Scientist: A tryptophan near the N terminus stands out at this site on our target, a bacterial ribosomal subunit interface protein.

The target sequence is: MRWQMMFDRVATTGDIKEKFAKKFAGLETYLGRMKDKIGVGFVTLSRGERWGYKVKTMMRLPGKEIVAEGKSETLLSAMDETYNKVSREIRQYLERIREKRKR

The starting antibody Fv, numbered sequentially along its heavy chain (HC) and light chain (LC), is: VH: EVQLVESGGGLVQPGGSLRLSCAASGFTLSTNYIHWVRQAPGKGLEWVAYINSSMSVSSYADSVKGRFTISADTSKNTAYLQMNSLRAEDTAVYYCARAMPPGYLSPFEIQQNNFDYWGQGTLVTVSS VL: DIQMTQSPSSLSASVGDRVTITCRASQSISSALAWYQQKPGKAPKLLIYSASSLQSGVPSRFSGSRSGTDFTLTISSLQPEDFATYYCQQALTRPVTFGQGTKVEIK

Predicted structure:
């Protein structure tokens, strides 16, 4: 899987890329061979409208677009939130595909 | 080969509207970050807006927020800049540009805002 | 927002001279800095990205360097075709911001 990270009104230069890469690498566990059918995923790091940070994630699966957001006082906590939402959407998608094939 | 071609510029009165087009070829526009950058006559470069239609994200410079709208038509591989409530200070050459895609040396890359391809620009003149 | 302060605003130099243009970011941008060349009536052309990486097709007389938030574009031996205006740009975050430009005139 391939990801692009983009910053919008956030100017962090630490090890944020490595931390996001490590976290999002875990998505391959859920996808198995499906990961070879996925184009580039996108992650946008921005400031929240009134407080904190927002992390928006988008990826396309065959026949499904997953979009999720996390919002928190820190970028890493917002990352965890969006990761958890994306992971849940992936698992639900795969379960629907398995049920569709049985039918 | 990668190309970007702007069109739709012209002379317009203050308060008027124009729609600029940025036709892309040689790459898929919808999965890239497309920007508008303008340059007033004899002046420097000013960033205006960006879109990535696959992410359903866009953002605007404060000077144009609320007046300009960026959009894309994936079937035509074209981005648009709708400019409303035009002012004299909007007079400029408007360029569209592509943010350089990352090399993907690793599975997770930062998309920087380096513009590797630019159109030749389209002139917008706002004058009464 | 990140301001980019570029100097000088203009300079005159002879063919063969070493030319140095500087750009300072108002806060850390790591190496996320691009340099552009623009000739009259033309779109900007990317020269350097990531502070020091030379874009494909750009002559090796162009180089970039970083020291903290200070960035330098160097032309090691100025050529007649290098008459242009040069811009730095922080490439880290939005809004995207440019330096004010440096006009290079050949004597």
């Amino acid at each position: 899987m391939r990801w692009q990270m983009m910053f919008d009104r956030v100017a962090t230069t630490g090890d944020i890329k490595e931390k996001f890469a490590k976290k999002f690498a875990g998505l391959e566990t859920y996808l198995g061979r499906m990961k070879d059918k996925i184009g580039v995923g996108f992650v946008t790091l921005s400031r929240g409208e009134r407080w904190g940070y927002k992390v928006k994630t988008m990826m396309r699966l065959p026949g499904k677009e997953i979009v999720a957001e996390g919002k928190s006082e820190t970028l890493l906590s917002a990352m965890d939130e969006t990761y958890n939402k994306v992971s849940r959407e992936i698992r639900q998608y795969l379960e629907r595909i398995r049920e569709k094939r049985k039918r | 080969e990668v190309q970007l071609v702007e069109s739709g510029g012209g002379l317009v009165q203050p308060g008027g509207s124009l729609r600029l087009s940025c036709a892309a070829s040689g790459f898929t526009l919808s999965t890239n970050y497309i920007h508008w950058v303008r340059q007033a006559p004899g002046k420097g470069l000013e960033w205006v807006a960006y879109i990535n239609s696959s992410m359903s994200v866009s953002s605007y410079a404060d000077s144009v927020k609320g007046r300009f709208t960026i959009s894309a038509d994936t079937s035509k591989n074209t981005a648009y800049l709708q400019m409303n409530s035009l002012r004299a200070e909007d007079t400029a050459v408007y360029y569209c540009a592509r943010a350089m895609p990352p090399g993907y040396l690793s599975p997770f890359e930062i998309q920087q805002n380096n513009f590797d391809y630019w159109g030749q620009g389209t002139l917008v003149t706002v004058s009464s | 927002d990140i301001q980019m302060t570029q100097s000088p605003s203009s300079l005159s130099a002879s063919v063969g001279d070493r030319v140095t243009i500087t750009c300072r970011a108002s806060q850390s941008i790591s190496s996320a800095l691009a340099w552009y060349q623009q000739k009259p009536g033309k779109a900007p052309k990317l020269l350097i990205y990531s502070a020091s990486s030379l874009q494909s097709g750009v002559p090796s007389r162009f180089s970039g360097s970083r020291s903290g938030t200070d960035f330098t574009l160097t032309i090691s031996s100025l050529q007649p075709e290098d008459f242009a205006t040069y811009y730095c740009q922080q490439a880290l975050t939005r809004p995207v911001t440019f330096g004010q430009g440096t006009k290079v005139e050949i004597k």

Colleague: That is target Trp3, on a strand that HC CDR3 and LC CDR3 pair with through backbone hydrogen bonds. These structures and outcomes are all predictions, and real binding may differ.

Scientist: HC Phe108 lies against target Trp3, Met5, Phe20, Ala21 and Phe24, and LC Leu92 against target Phe7 and Ala11. How does HC F108D with LC L92Y affect the bound state?

Colleague: It is predicted to be greatly destabilised, with no reliable pose. Charge probably suits that hydrophobic patch poorly, though either mutation could be responsible.

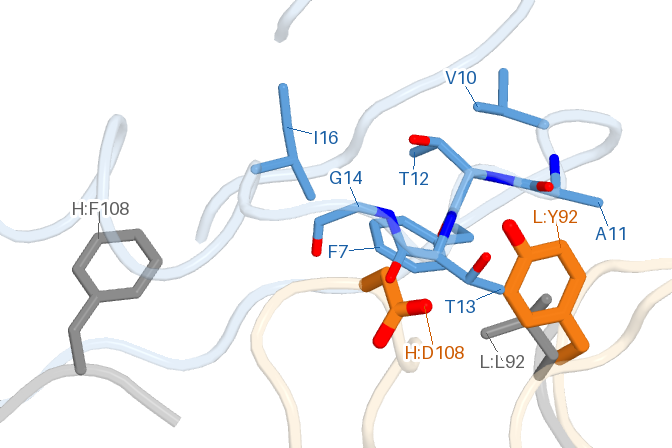
HC F108D and LC L92Y overlaid on the parent pose near target Phe7 and Ala11, with old side chains gray, new ones orange and target residues blue. The close-ups each come from a single predicted structure, whose polar contacts are dashed; a bond that most other predictions lack is treated as absent in the text.

Scientist: HC Asn113 grazes target Met6. Would binding suffer with HC F108H/N113D, which also replaces that phenylalanine?

Colleague: Yes, predicted binding suffers badly, and the complex is uncertain. Both replacements may be too polar for their hydrophobic neighbours.

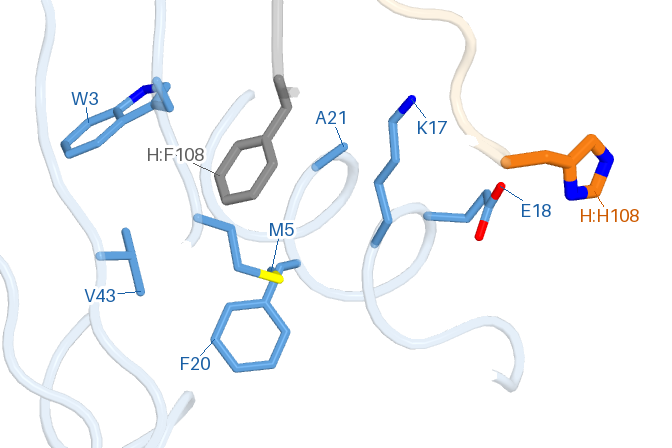
HC F108H overlaid on the parent pose near target Trp3, Met5 and Phe20.

Scientist: Does LC L92F alone, beside target Phe7 and Ala11, improve affinity?

Colleague: No, predicted affinity drops sharply, and no dependable pose emerges. Phenylalanine is still hydrophobic, so its rigid bulk is the likely problem.

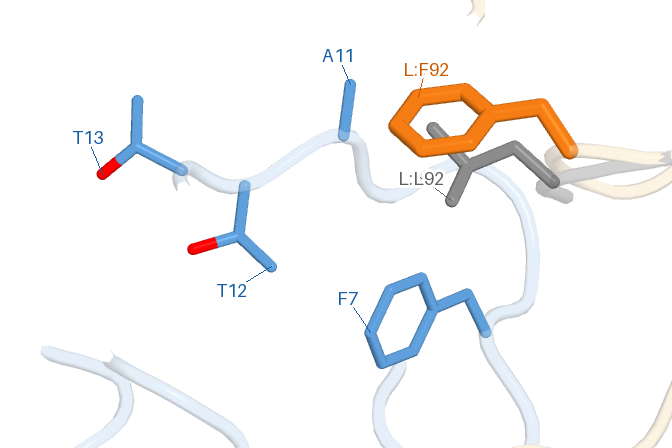
LC L92F near target Phe7 and Ala11.

Scientist: LC Ile29 only brushes target Thr13, as HC Asn113 does target Met6. Where does HC N113R with LC I29S stand against the parent sequence?

Colleague: Far behind in the prediction, with its placement unresolved. Such faint contacts don't explain that, though isoleucine may support its own loop.

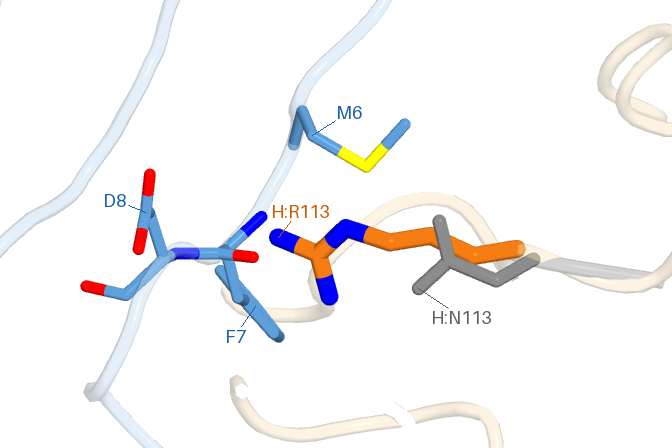
HC N113R overlaid on the parent pose near target Met6, Phe7 and Asp8.

Scientist: HC Ser56 hydrogen-bonds to target Lys56, and HC Pro107 to target Trp3, both involving backbone. What should HC S56D/P107R/F108K do to binding strength?

Colleague: Probably weaken it greatly, as no convincing complex forms. Two new positive charges near the hydrophobic patch and target Lys17 are plausible, unseparated causes.

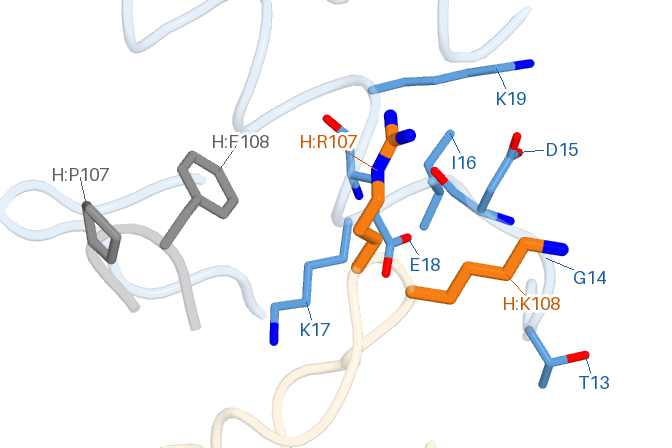
HC P107R/F108K overlaid on the parent pose near target Ile16, Lys17 and Glu18.

Scientist: LC Arg94 touches target Met6 and Asp8 and pairs backbones with target Phe7 and Arg9. Does HC P107L with LC L92M/R94Y improve complementarity?

Colleague: No, modelled binding is much worse. The backbone bonds survive, but LC Met92 shifts from target Phe7 and Ala11 to Thr12. Despite new contacts with target Arg9, HC Glu109 loses its salt bridge to target Lys17, and HC Tyr104 its hydrogen bond to target Gln4. The mutations may jointly unsettle both loops.

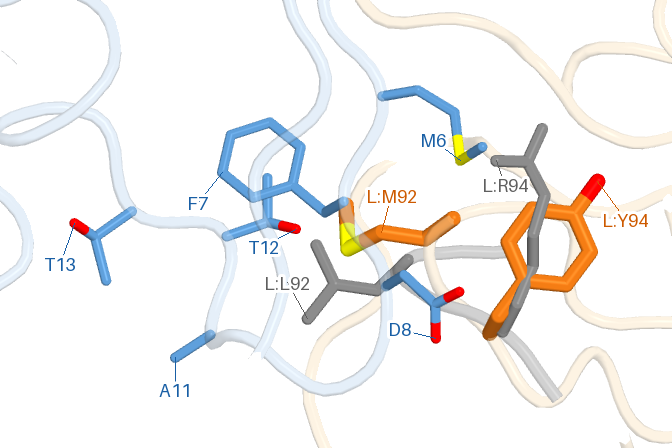
LC L92M/R94Y near target Met6, Phe7, Asp8 and Thr12.

Scientist: HC Ser106, HC Asn113 and LC Pro95 skim target Lys17, Met6 and Arg9 respectively. How does HC S106R/N113L with LC P95W affect the bound state?

Colleague: It is computed to be severely destabilised, without a trustworthy pose. Arginine might repel target Lys17, or losing proline might reshape LC CDR3.

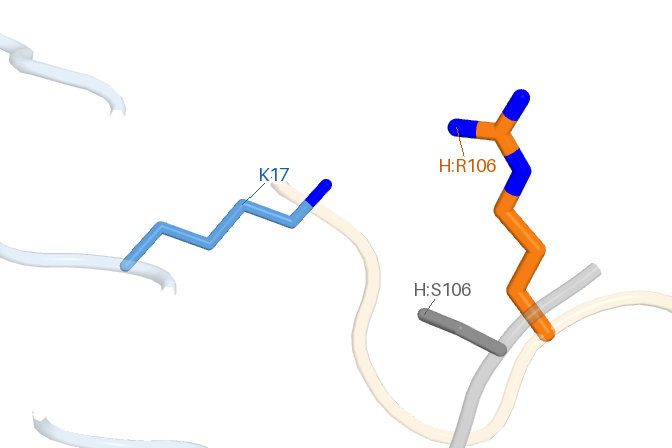
HC S106R near target Lys17.

Scientist: HC Tyr50 hydrogen-bonds to target Asp8, which HC Ser59 just reaches. Would binding suffer with HC Y50K/S59R and LC L92T, the latter beside target Phe7?

Colleague: Yes, heavily, in a prediction that settles on no clear pose. Positive charges could suit target Asp8, but target Arg9 adjoins it, and threonine may pack less well than leucine.

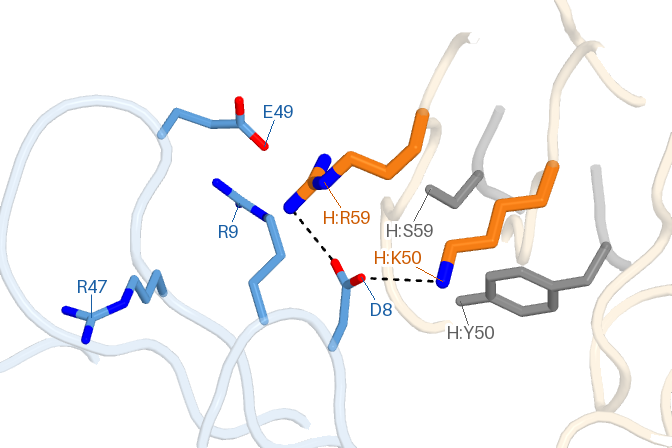
HC Y50K/S59R near target Asp8 and Arg9.

Scientist: HC Ile110 rests on target Phe7 and Lys17. Does HC F108L/I110S with LC I29L improve affinity?

Colleague: No, expected affinity plunges, and the arrangement is uncertain. Shrinking two hydrophobic contacts together may remove too much packing.

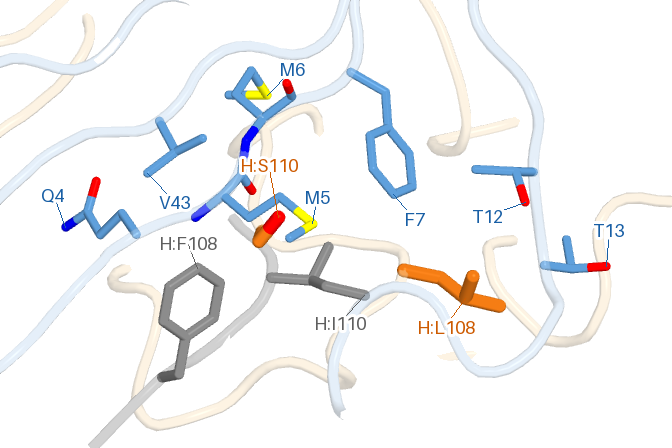
HC F108L/I110S overlaid on the parent pose near target Met5, Phe7 and Val43.

Scientist: HC Asn52 grazes target Phe42, while HC Leu105 and Phe115 make no lasting target contact. Where does HC N52L/L105N/F115L stand?

Colleague: Ahead in the prediction, so it becomes the parent sequence. HC Leu52 packs against target Phe42, and HC Ser54 gains a hydrogen bond to target Arg60, although those to target Asp8 and from HC Ser56 disappear. Covering the aromatic ring plausibly helps, but the other mutations could act indirectly.

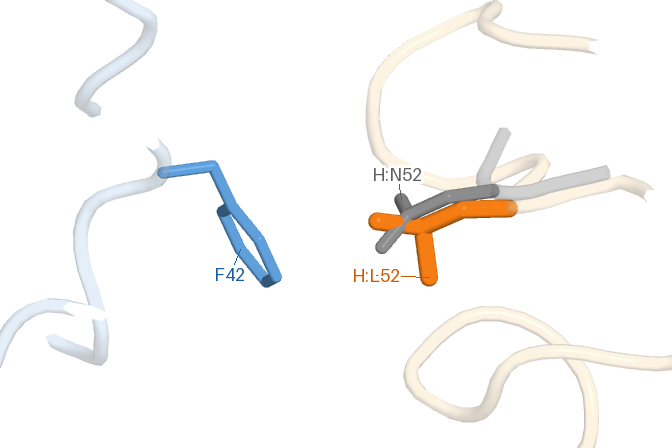
HC N52L near target Phe42.

Scientist: What should LC R94V do, replacing the arginine along target Met6 to Arg9?

Colleague: Probably strengthen binding, and it is carried forward. Valine keeps the backbone pairing and target Asp8 contact. HC Ser59 now hydrogen-bonds to target Asp8 and Arg9, though the bond to target Arg60 goes. A compact, strand-favouring side chain may let its neighbours settle closer.

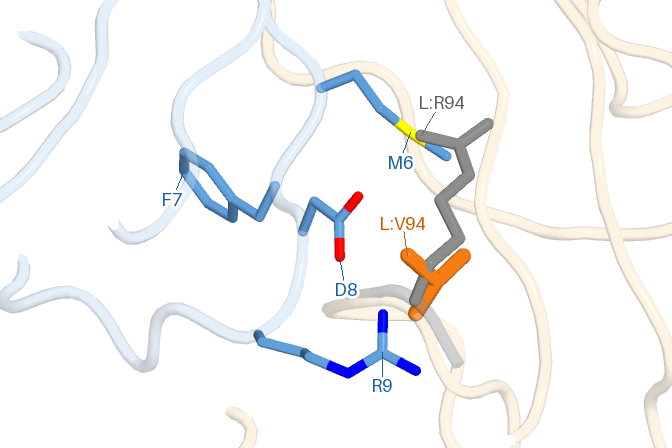
LC R94V near target Met6, Phe7, Asp8 and Arg9.

Scientist: HC Pro107 still pairs with target Trp3, and LC Leu92 touches target Phe7. Does HC P107W with LC L92V improve complementarity?

Colleague: No, predicted binding is about unchanged, so the parent sequence stays. The tryptophan adds packing on target Trp3, Ala21, Phe24 and Ala25, but valine trades target Phe7 for Thr12, and neighbouring contacts slip. Gains and losses may cancel.

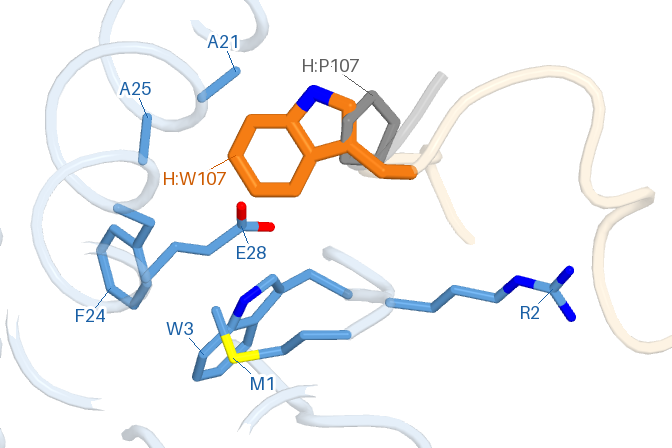
HC P107W near target Trp3, Ala21, Phe24 and Ala25.

Scientist: HC Ser54 lightly touches target Phe42, Met58, Arg60 and Glu65. How does HC S54N affect the bound state?

Colleague: It is essentially unaltered in the model. Asparagine packs against target Phe42 and Met58 while HC Tyr33 leaves target Phe42, perhaps an even exchange.

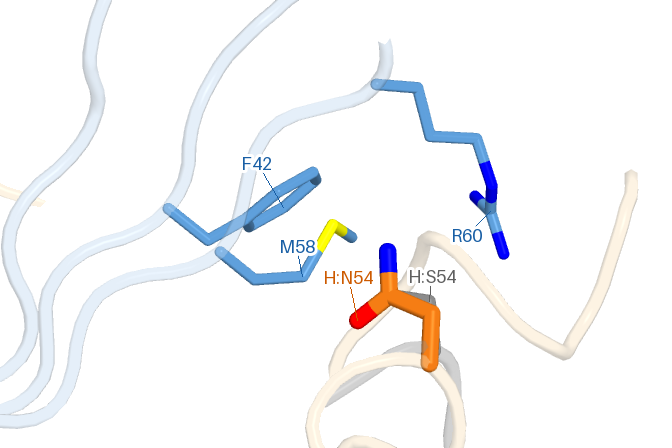
HC S54N near target Phe42, Met58 and Arg60.

Scientist: HC Pro102 sits against target Gln4. Would binding suffer with HC S54V/P102V?

Colleague: No, predicted binding improves, making this mutant the parent sequence. HC Val54 covers target Phe42 and Met58, HC Val102 keeps target Gln4, and HC Tyr104 gains packing and a hydrogen bond with target Trp3. Valine may suit that nonpolar pair better than asparagine, or losing proline may relax HC CDR3.

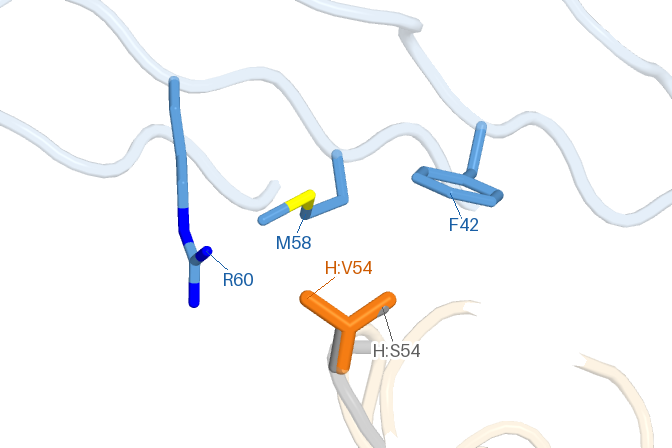
HC S54V near target Phe42, Met58 and Arg60.

Scientist: LC Ser28 brushes target Thr13. Does LC S28Y improve affinity?

Colleague: No, computed affinity is about steady. Tyrosine finds no lasting contact, so it presumably faces solvent.

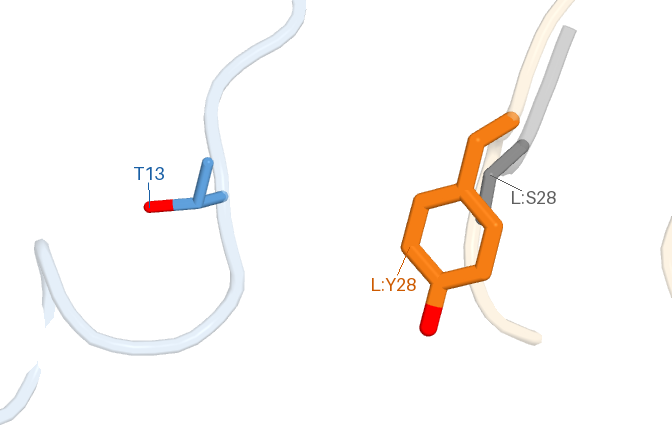
LC S28Y near target Thr13.

Scientist: LC Ser30 now only skims target Thr13 too. Where does LC S28T/S30A stand?

Colleague: Roughly level with the parent sequence in the prediction. Alanine packs against target Thr13 and threonine grazes it, apparently too little to matter.

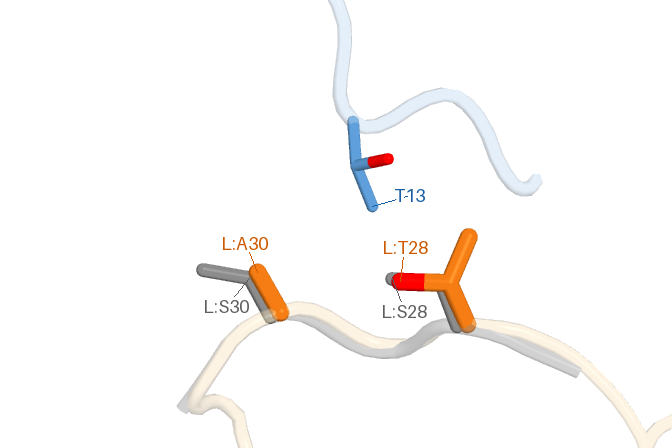
LC S28T/S30A near target Thr13.

Scientist: HC Phe108 now also reaches target Val43, and LC Ile29 still brushes target Thr13. What should HC F108M with LC I29L do to binding?

Colleague: Probably little, so neither is kept. Leucine leaves target Thr13, while methionine holds all the hydrophobic contacts except target Val43. A long, flexible nonpolar chain seems able to replace the ring.

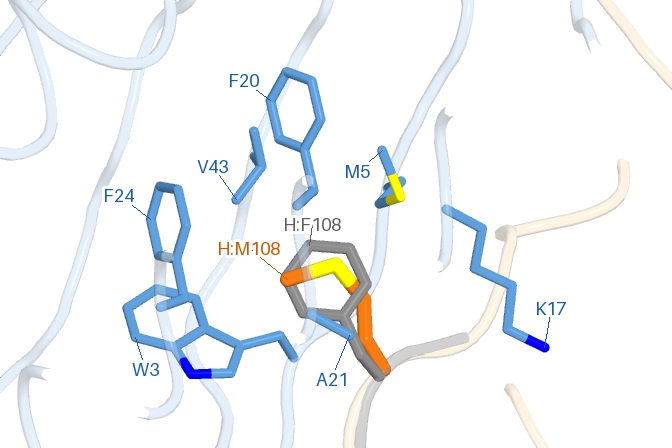
HC F108M near target Trp3, Met5, Phe20 and Phe24.

Scientist: HC Tyr33 and Tyr50 both lie against target Met6. Does HC Y33N/Y50T/F108Y improve complementarity?

Colleague: No, predicted binding worsens. The smaller residues hardly reach target Met6, and HC Tyr108 gains target Lys17 but loses target Met5, Phe24 and Val43. HC Asp62 also loses its salt bridge to target Arg9. Uncovering the methionine and bringing a hydroxyl to the hydrophobic patch could both cost.

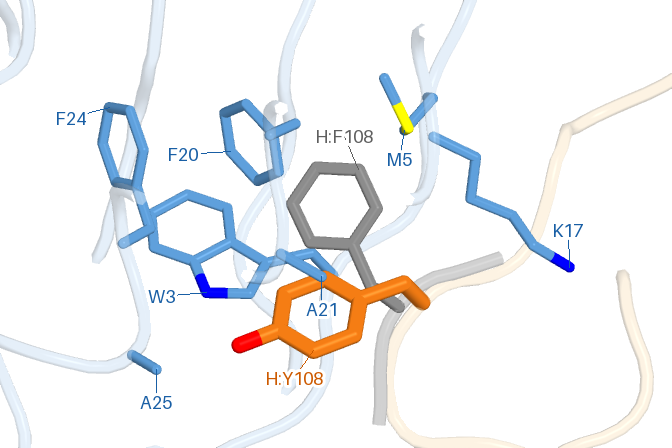
HC F108Y near target Trp3, Lys17, Phe20 and Ala21.

Scientist: Which design is best overall?

Colleague: The one with HC N52L/S54V/P102V/L105N/F115L and LC R94V, predicted to bind far better than the start, with a confidently modelled interface.

Its sequence is: VH: EVQLVESGGGLVQPGGSLRLSCAASGFTLSTNYIHWVRQAPGKGLEWVAYILSVMSVSSYADSVKGRFTISADTSKNTAYLQMNSLRAEDTAVYYCARAMPVGYNSPFEIQQNNLDYWGQGTLVTVSS VL: DIQMTQSPSSLSASVGDRVTITCRASQSISSALAWYQQKPGKAPKLLIYSASSLQSGVPSRFSGSRSGTDFTLTISSLQPEDFATYYCQQALTVPVTFGQGTKVEIK

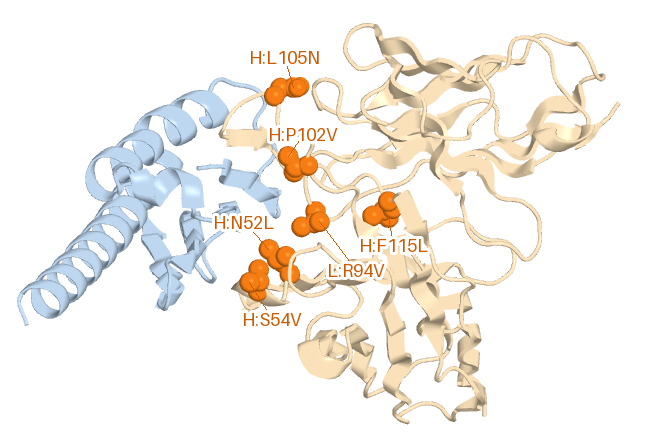
The final complex, with the target pale blue, the binder pale orange and side chains that differ from the start as orange spheres.

Scientist: What does this target want from a binder?

Colleague: The predictions favor backbone pairing along target Trp3 to Arg9, supplied by HC Pro107, Glu109 and Gln111 and by LC positions 93 and 94, with compact valine at LC 94. They favor phenylalanine or methionine at HC 108 against target Trp3, Met5, Phe20 and Phe24, and HC Ile110 and LC Leu92 against target Phe7. The best design also covers target Phe42 and Met58 with aliphatic residues at HC 52, 54 and 55, and target Met6 with HC Tyr33 and Tyr50. Its polar partners include HC Glu109 for target Lys17, HC Ser59 for target Asp8, and HC Asp62 for target Arg9.

They disfavor an aromatic ring at LC 92 and, on evidence from combined mutations only, polar or charged residues at HC 108, added positive charge near target Lys17 or Arg9, and smaller residues over target Met6. Changes at LC 28 and 30 are predicted to gain little.